# Shaping a nanobody against a bacterial nucleotidyltransferase

The target is a nucleotidyltransferase, or possibly one domain of it, from the Bacteroidota/Chlorobiota group.

Target sequence: MDKKYALNIAKRFSAEIKNIISAENVILFGSYAKGNYHKWSDIDIAIIVKNSNFDYFDIYKKLGAITLKLDTRIEPIIMDRTKDYSGFIESIKKEGIVIRS

The site centres on a strand running from Glu75 to Met79. Around it, the target presents acidic Asp42 and Asp44 and aromatic Phe29, Tyr56, Phe57, Tyr60, Tyr85 and Phe88.

The binder is a 114-residue nanobody, numbered sequentially rather than by an antibody scheme.

Starting sequence: QVQLVETGGGLVQPGGSLRLSCTASGFTISMFWMTWYRQAPGKQRELVAVINRSGSSTNYTDSVRGRFTISRDNTKNMVYLQMNSLKPEDTAVYYCNVFNGNSWGQGTQVTVSS

Folding the sequences together gives this model.
Amino acid sequence: MDKKYALNIAKRFSAEIKNIISAENVILFGSYAKGNYHKWSDIDIAIIVKNSNFDYFDIYKKLGAITLKLDTRIEPIIMDRTKDYSGFIESIKKEGIVIRS
Amino acid sequence: QVQLVETGGGLVQPGGSLRLSCTASGFTISMFWMTWYRQAPGKQRELVAVINRSGSSTNYTDSVRGRFTISRDNTKNMVYLQMNSLKPEDTAVYYCNVFNGNSWGQGTQVTVSS
């Protein structure tokens, strides 16, 4: 029900960010991956990139503008696959739903 | 001027608890996922906990899951780490940061020893 909505929003978000950042993967995770969502649940979206040759503050500002257009519950996080996040990327890939192939 | 100030560290016995605080200035944490990292002597800095912008979603490294709790107060521009059931292996300098941030504070020393 709301999982179907979250997937649809994640797909639209993925399409909107193409002009801002070159994502290798876009993954919906968090409460929707666990199946335990409610009315105010955040839509946690991981943006996996091959490199972080950009200004994070500028990119997050642009992502914020997109969330205002789509759904303010979207919680984007950018993760560079070449950096060590102590297993966090692996956890997201294991428990999340890949939005792009 | 981005600044992060960690406090609340100290010497504690195994099984004890500590609450770490992080005060941010020069930016508003409400726009960012926030993290706690730690660095033990001779080891690489490792991610311990992460929290999304609203505080509704958290994740932890396996070694602390169930014992540590990250939280945030966006109105005070602060991040916290509640550490329970502390072990000697938790001995480290603890740092908070913006996720993917490269501006580090001094950290706060946590020493777990009998």

Each mutant is built on the running best. All structures and binding changes come from a model's predictions, not from measurements.

## 1. R53M and N102D

R53M and N102D in the binder, compared with the starting design, produce much tighter predicted binding. In CDR2, Arg53 forms a salt bridge with target Glu75. Met53 gives that up, keeps the backbone hydrogen bond, and lies against target Tyr60, Glu75 and Pro76. In CDR3, Asn102 has no steady partner, whereas Asp102 pairs with target Lys83.

Binder Val2 and Phe27 also reach target Phe57. This mutant alone cannot divide the credit, and both replacements carry forward.

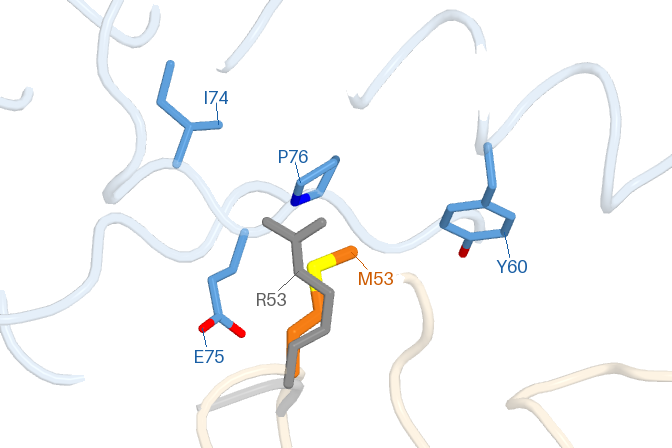
R53M beside target Tyr60, Glu75 and Pro76, with the old side chain gray, the new one orange and target residues blue. In every panel, a dashed line is a polar contact in that particular model; the description keeps to bonds found in a majority of the models.

## 2. N52G

N52G is expected to strengthen the complex. Asn52 in CDR2 hydrogen-bonds to target Asp42 and Glu75, while glycine only grazes Glu75. However, binder Ser57 gains a hydrogen bond to target Asp44, so removing the side chain may let the loop settle better against this acidic patch. Gly52 joins the running best.

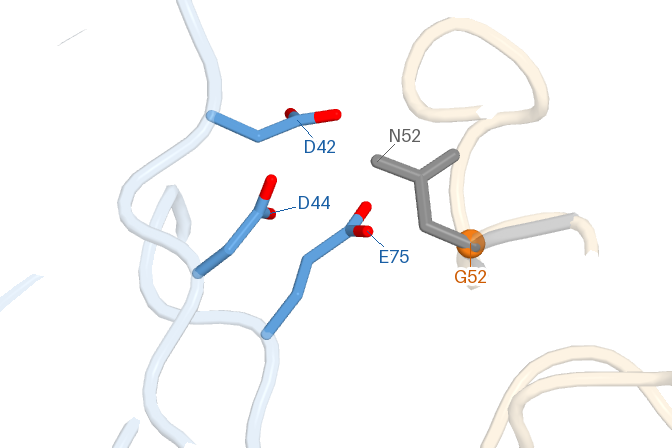
N52G with target Asp42, Asp44 and Glu75.

## 3. F32D

Given F32D, the binder is predicted to bind worse. Phe32 in CDR1 rests against target Phe57 and Tyr60, whereas aspartate contacts and hydrogen-bonds to Tyr56. A small charged group is probably a poor substitute for a ring among these aromatics. Phe32 stays.

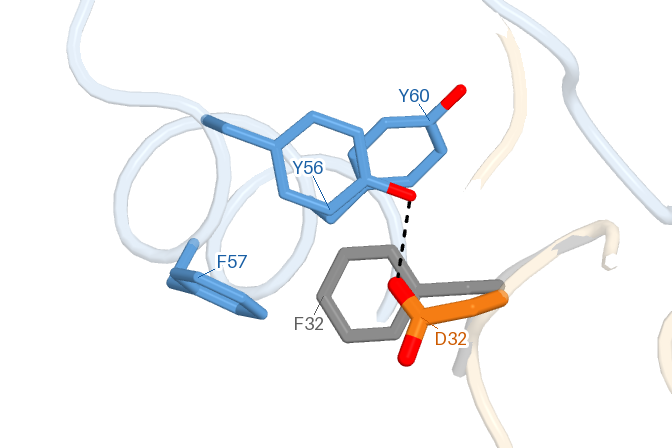
F32D with target Tyr56, Phe57 and Tyr60.

## 4. W33M

Swapping in W33M leaves a far weaker binder in the model. Trp33 in CDR1 nestles against target Phe29, Asp44, Glu75 and Ile77 and hydrogen-bonds to the backbone of Glu75 and Pro76. The methionine mutant cannot be placed reliably, so its contacts are unknown. Tryptophan appears to be an anchor and is kept.

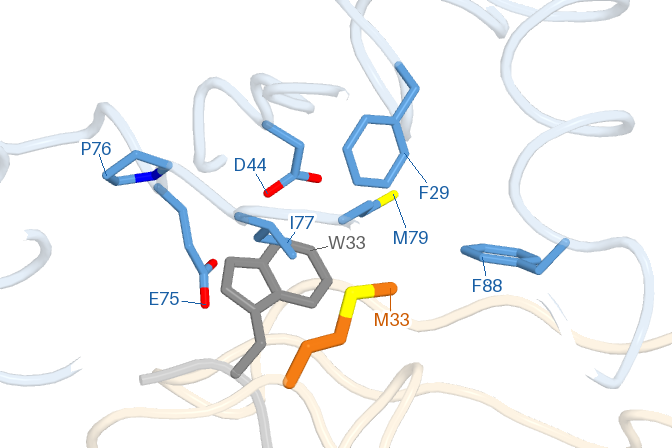
W33M with target Phe29, Asp44, Glu75, Pro76 and Ile77.

## 5. M53N and F99I

The computed effect of M53N with F99I is strongly unfavorable. Asn53 holds on to target Glu75 but lacks methionine's reach to Tyr60 and Pro76. In CDR3, Ile99 still touches target Ile77 but loses phenylalanine's contacts with Met79 and Phe88. Either loss of nonpolar packing could be responsible, and neither replacement is kept.

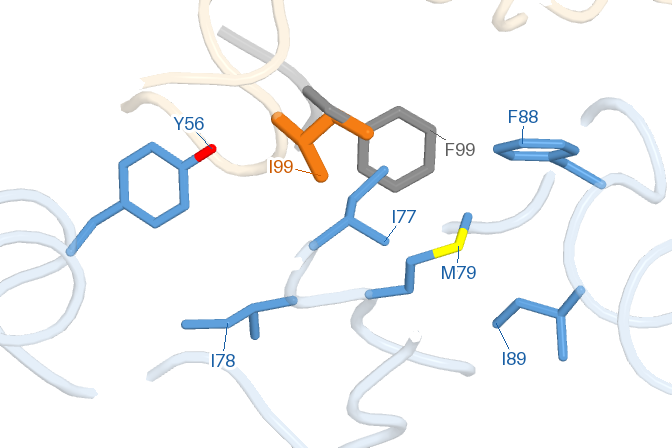
F99I with target Tyr56, Ile77, Met79 and Phe88.

## 6. V98L

The predicted outcome for V98L, against the running best, is roughly a wash. Val98 in CDR3 leans on target Tyr56, and leucine leans on neighbouring Phe57 instead. Exchanging one aromatic partner for another seems an even trade. Val98 remains.

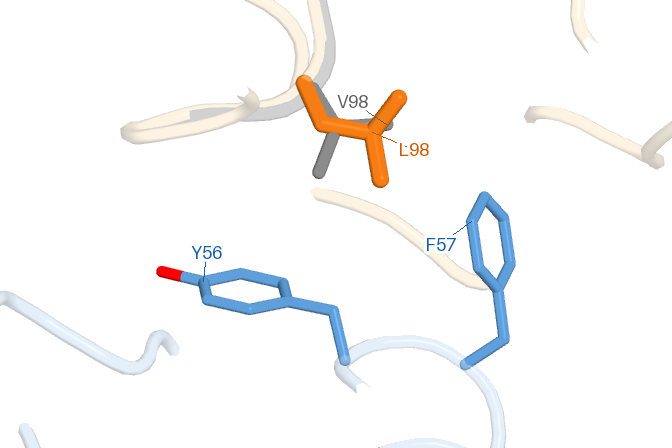
V98L with target Tyr56 and Phe57.

## 7. M53R and D102N

M53R and D102N, which restore the starting residues, produce much looser modelled binding. Arg53 regains its salt bridge to target Glu75 but leaves Tyr60 and Pro76, while Asn102 loses the pairing with target Lys83. Binder Val2 and Phe27 also come away from target Phe57. This mirrors the first mutant, again without separating the replacements. Both are dropped.

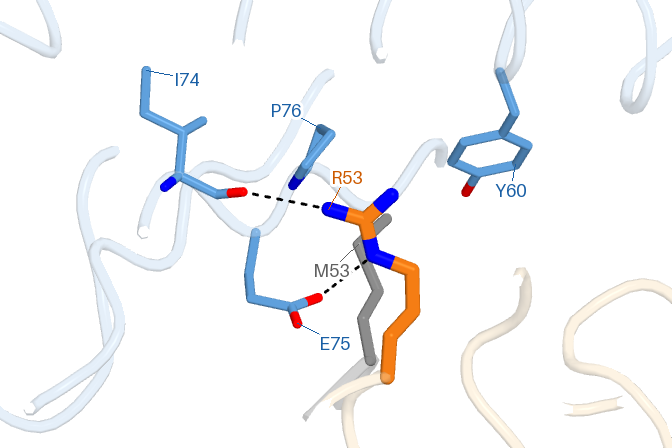
M53R with target Tyr60, Ile74, Glu75 and Pro76.

## 8. M53R

M53R alone is expected to weaken the complex greatly. Arginine forms a salt bridge with target Glu75 and touches Pro76, but methionine's contact with Tyr60 disappears. Because binder Asp102 is still present, the loss traces to position 53. Nonpolar packing seems worth more here than a charge pair, so Met53 stays.

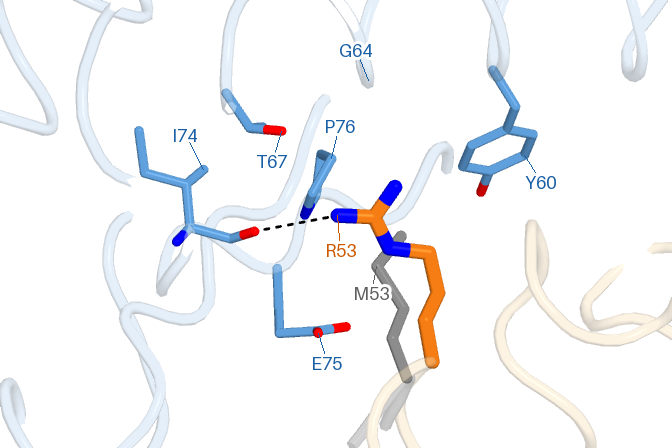
M53R with target Tyr60, Gly64, Thr67, Ile74, Glu75 and Pro76.

## 9. W33Y

If the binder is given W33Y, it is predicted to bind far worse. Tyrosine preserves much of tryptophan's packing and hydrogen-bonds to target Asp44, but loses the bond to the backbone of Pro76. Binder Met53 also slips off target Tyr60. An aromatic ring alone is apparently insufficient, and the larger indole may help seat its neighbours. Trp33 is retained.

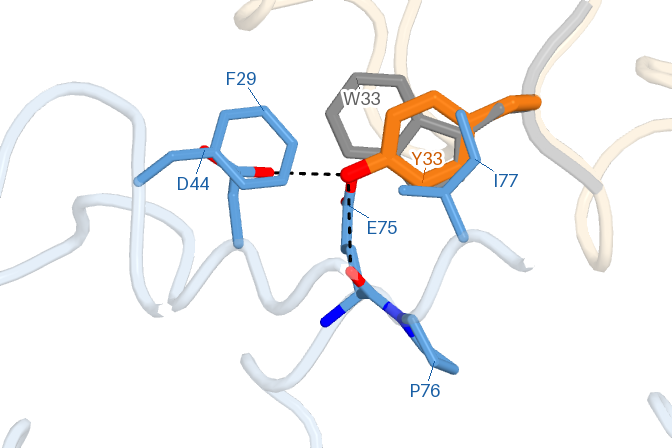
W33Y with target Phe29, Asp44, Glu75, Pro76 and Ile77.

## 10. M53K

Swapping in M53K makes for a much weaker predicted binder. Lysine stays in touch with target Glu75, without a salt bridge, and loses Tyr60 and Pro76. Like arginine and asparagine, it ends in a polar group and misses Tyr60, which suggests that this spot suits methionine's greasy tip. The running best is unchanged.

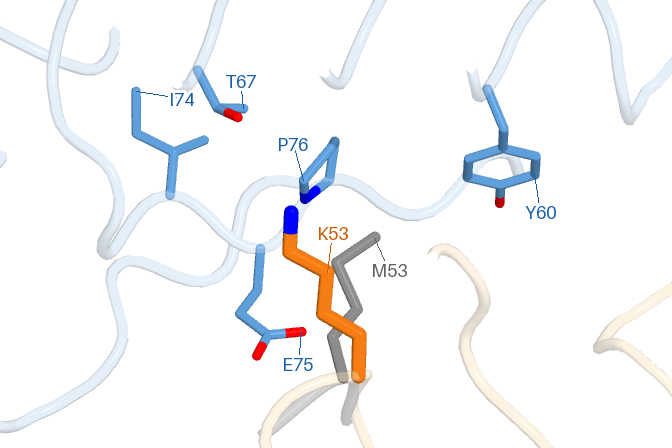
M53K with target Tyr60, Thr67, Ile74, Glu75 and Pro76.

## 11. N100Y

For N100Y, the modelled effect on binding is very unfavorable. Asn100 in CDR3 touches target Lys83 and hydrogen-bonds to the backbone of Asp80 and Lys83. Tyrosine keeps those interactions and adds packing against target Tyr56, Ile78, Met79 and Asp80, although binder Tyr37 loses target Tyr85.

The contacts do not explain so large a drop, though the bulky ring may strain the loop. The replacement is discarded.

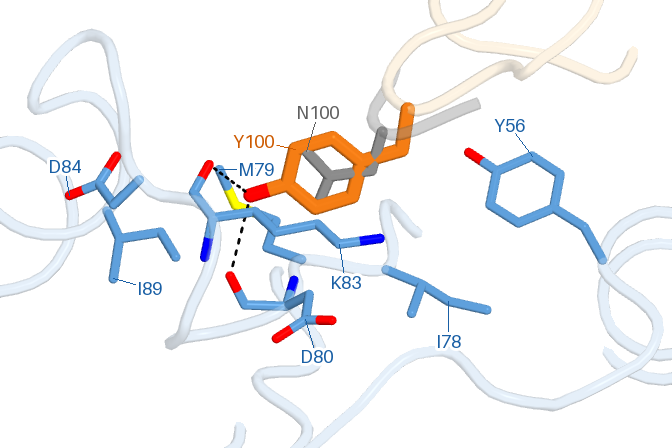
N100Y with target Tyr56, Ile78, Met79, Asp80 and Lys83.

## 12. M53R and N100D

The computed outcome for M53R with N100D is a large loss. Arg53 again trades target Tyr60 and Pro76 for a salt bridge with Glu75. Asp100 exchanges asparagine's bonds to the target backbone for hydrogen bonds to Tyr56 and Tyr85 and a salt bridge with Lys83. Since M53R is costly alone, aspartate's own effect is unclear. Neither carries forward.

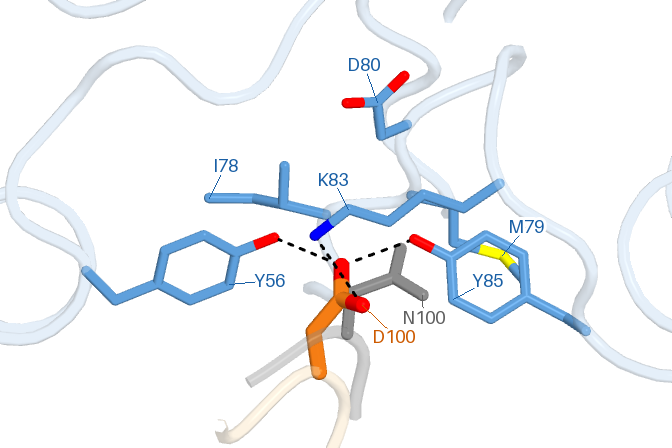
N100D with target Tyr56, Asp80, Lys83 and Tyr85.

## 13. M31H

M31H, compared with the running best, produces about equivalent predicted binding. Met31 in CDR1 only brushes target Tyr60 and Gly64, and histidine likewise skims Tyr60. Such light contact probably leaves little to gain or lose. Met31 stays.

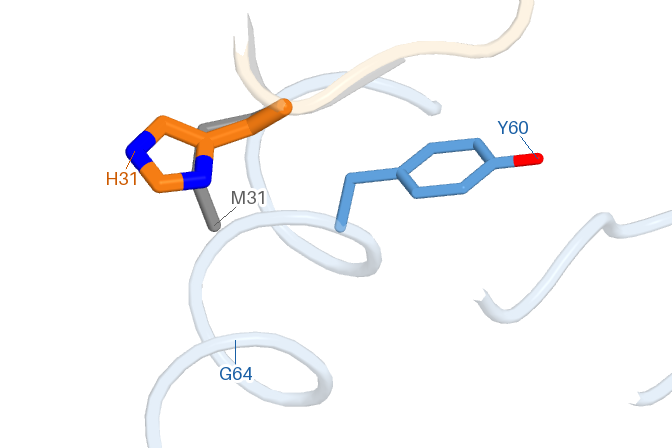
M31H with target Tyr60 and Gly64.

## 14. N100G

N100G is expected to strengthen the complex. Glycine gives up asparagine's hydrogen bonds to the backbone of target Asp80 and Lys83 and makes only glancing contact with Tyr56. Meanwhile, target Tyr85 gains binder Phe99 as a partner and loses binder Tyr37. A small, flexible residue may let the neighbouring phenylalanine sit more comfortably. Gly100 joins the running best.

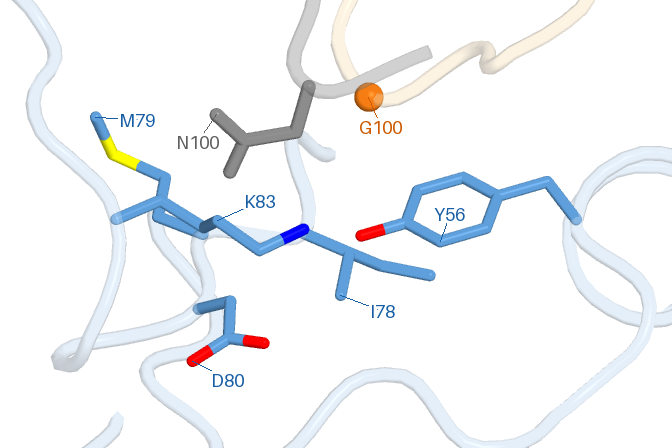
N100G with target Tyr56, Ile78, Met79, Asp80 and Lys83.

## 15. M53R alongside Gly100

Given M53R, the new running best is predicted to bind far worse. Arginine pairs with target Glu75 and hydrogen-bonds to the backbone of Ile74, but gives up methionine's packing against Tyr60 and Pro76. Extra polar bonds again seem unable to compensate, and Met53 is kept.

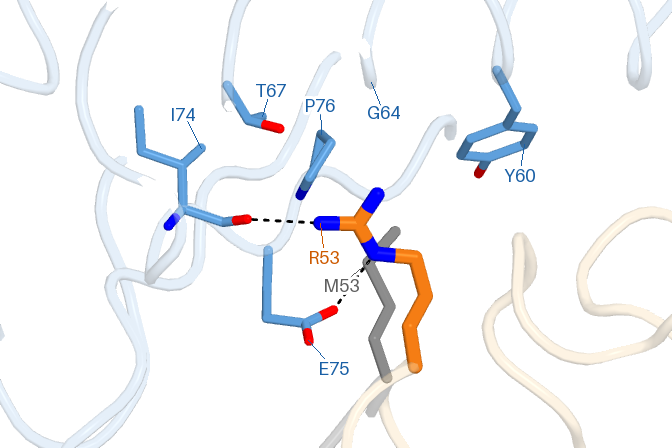
M53R with target Tyr60, Gly64, Thr67, Ile74, Glu75 and Pro76.

## 16. F99W and G100Y

Swapping in F99W and G100Y leaves a much weaker binder in the model. Trp99 keeps target Ile77, Met79 and Phe88 and bonds to the backbone of Ile78, but loses Tyr85. Unlike glycine, Tyr100 presses against target Met79 and Asp80. Binder Leu47 also loses its backbone hydrogen bond to target Ser86.

The added bulk may crowd CDR3. Tyrosine at position 100 has already fared badly, so Trp99 cannot be judged separately. Neither is kept.

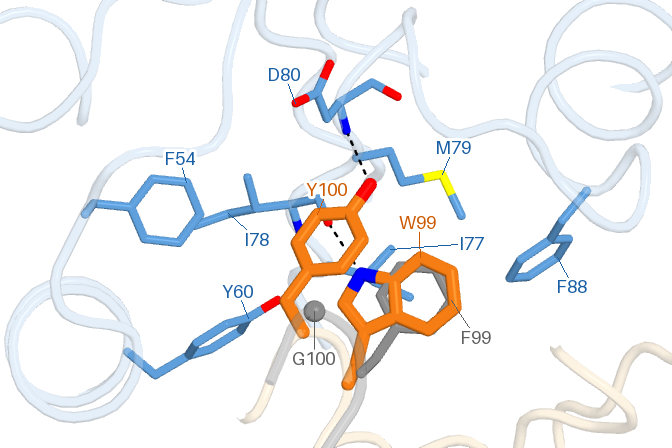
F99W and G100Y with target Ile77, Ile78, Met79, Asp80 and Phe88.

## What this target wants

The best design overall carries N52G, R53M, N100G and N102D. It is predicted to bind far better than the starting design, with a confidently modelled interface.

Final sequence: QVQLVETGGGLVQPGGSLRLSCTASGFTISMFWMTWYRQAPGKQRELVAVIGMSGSSTNYTDSVRGRFTISRDNTKNMVYLQMNSLKPEDTAVYYCNVFGGDSWGQGTQVTVSS

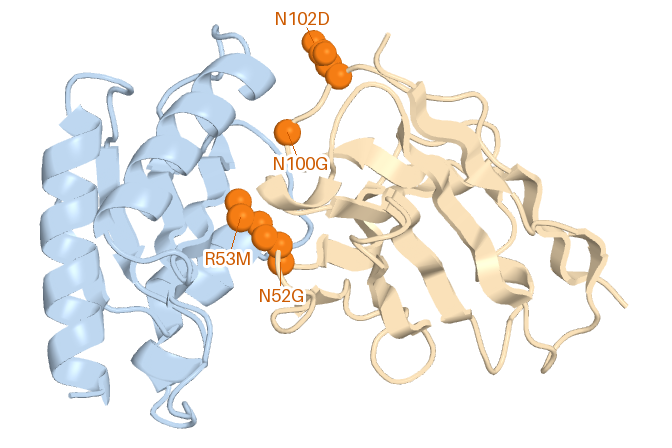
The final complex, with the target pale blue, the binder pale orange and side chains that differ from the start as orange spheres.

The predictions favor well-fitted nonpolar side chains around the target's central strand. In the binder, that means tryptophan at 33 to pack against the strand and bond to its backbone, and methionine at 53 to reach target Tyr60 and Pro76. Phenylalanine at 32 covers target Phe57 and Tyr60. Phenylalanine at 99 covers target Ile77, Met79, Tyr85 and Phe88, although it is never replaced alone.

Beside these anchors, the predictions prefer glycine to asparagine at binder positions 52 and 100, while binder Ser54 and Ser57 hydrogen-bond to the acidic patch. Binder positions 31 and 98 tolerate the replacements tried, and the separate value of Asp102 is unresolved.

The models disfavor aspartate at binder position 32, smaller substitutes for Trp33, positive charge at 53 and tyrosine at 100. On this surface, extra contacts or a tempting salt bridge do not by themselves improve predicted binding.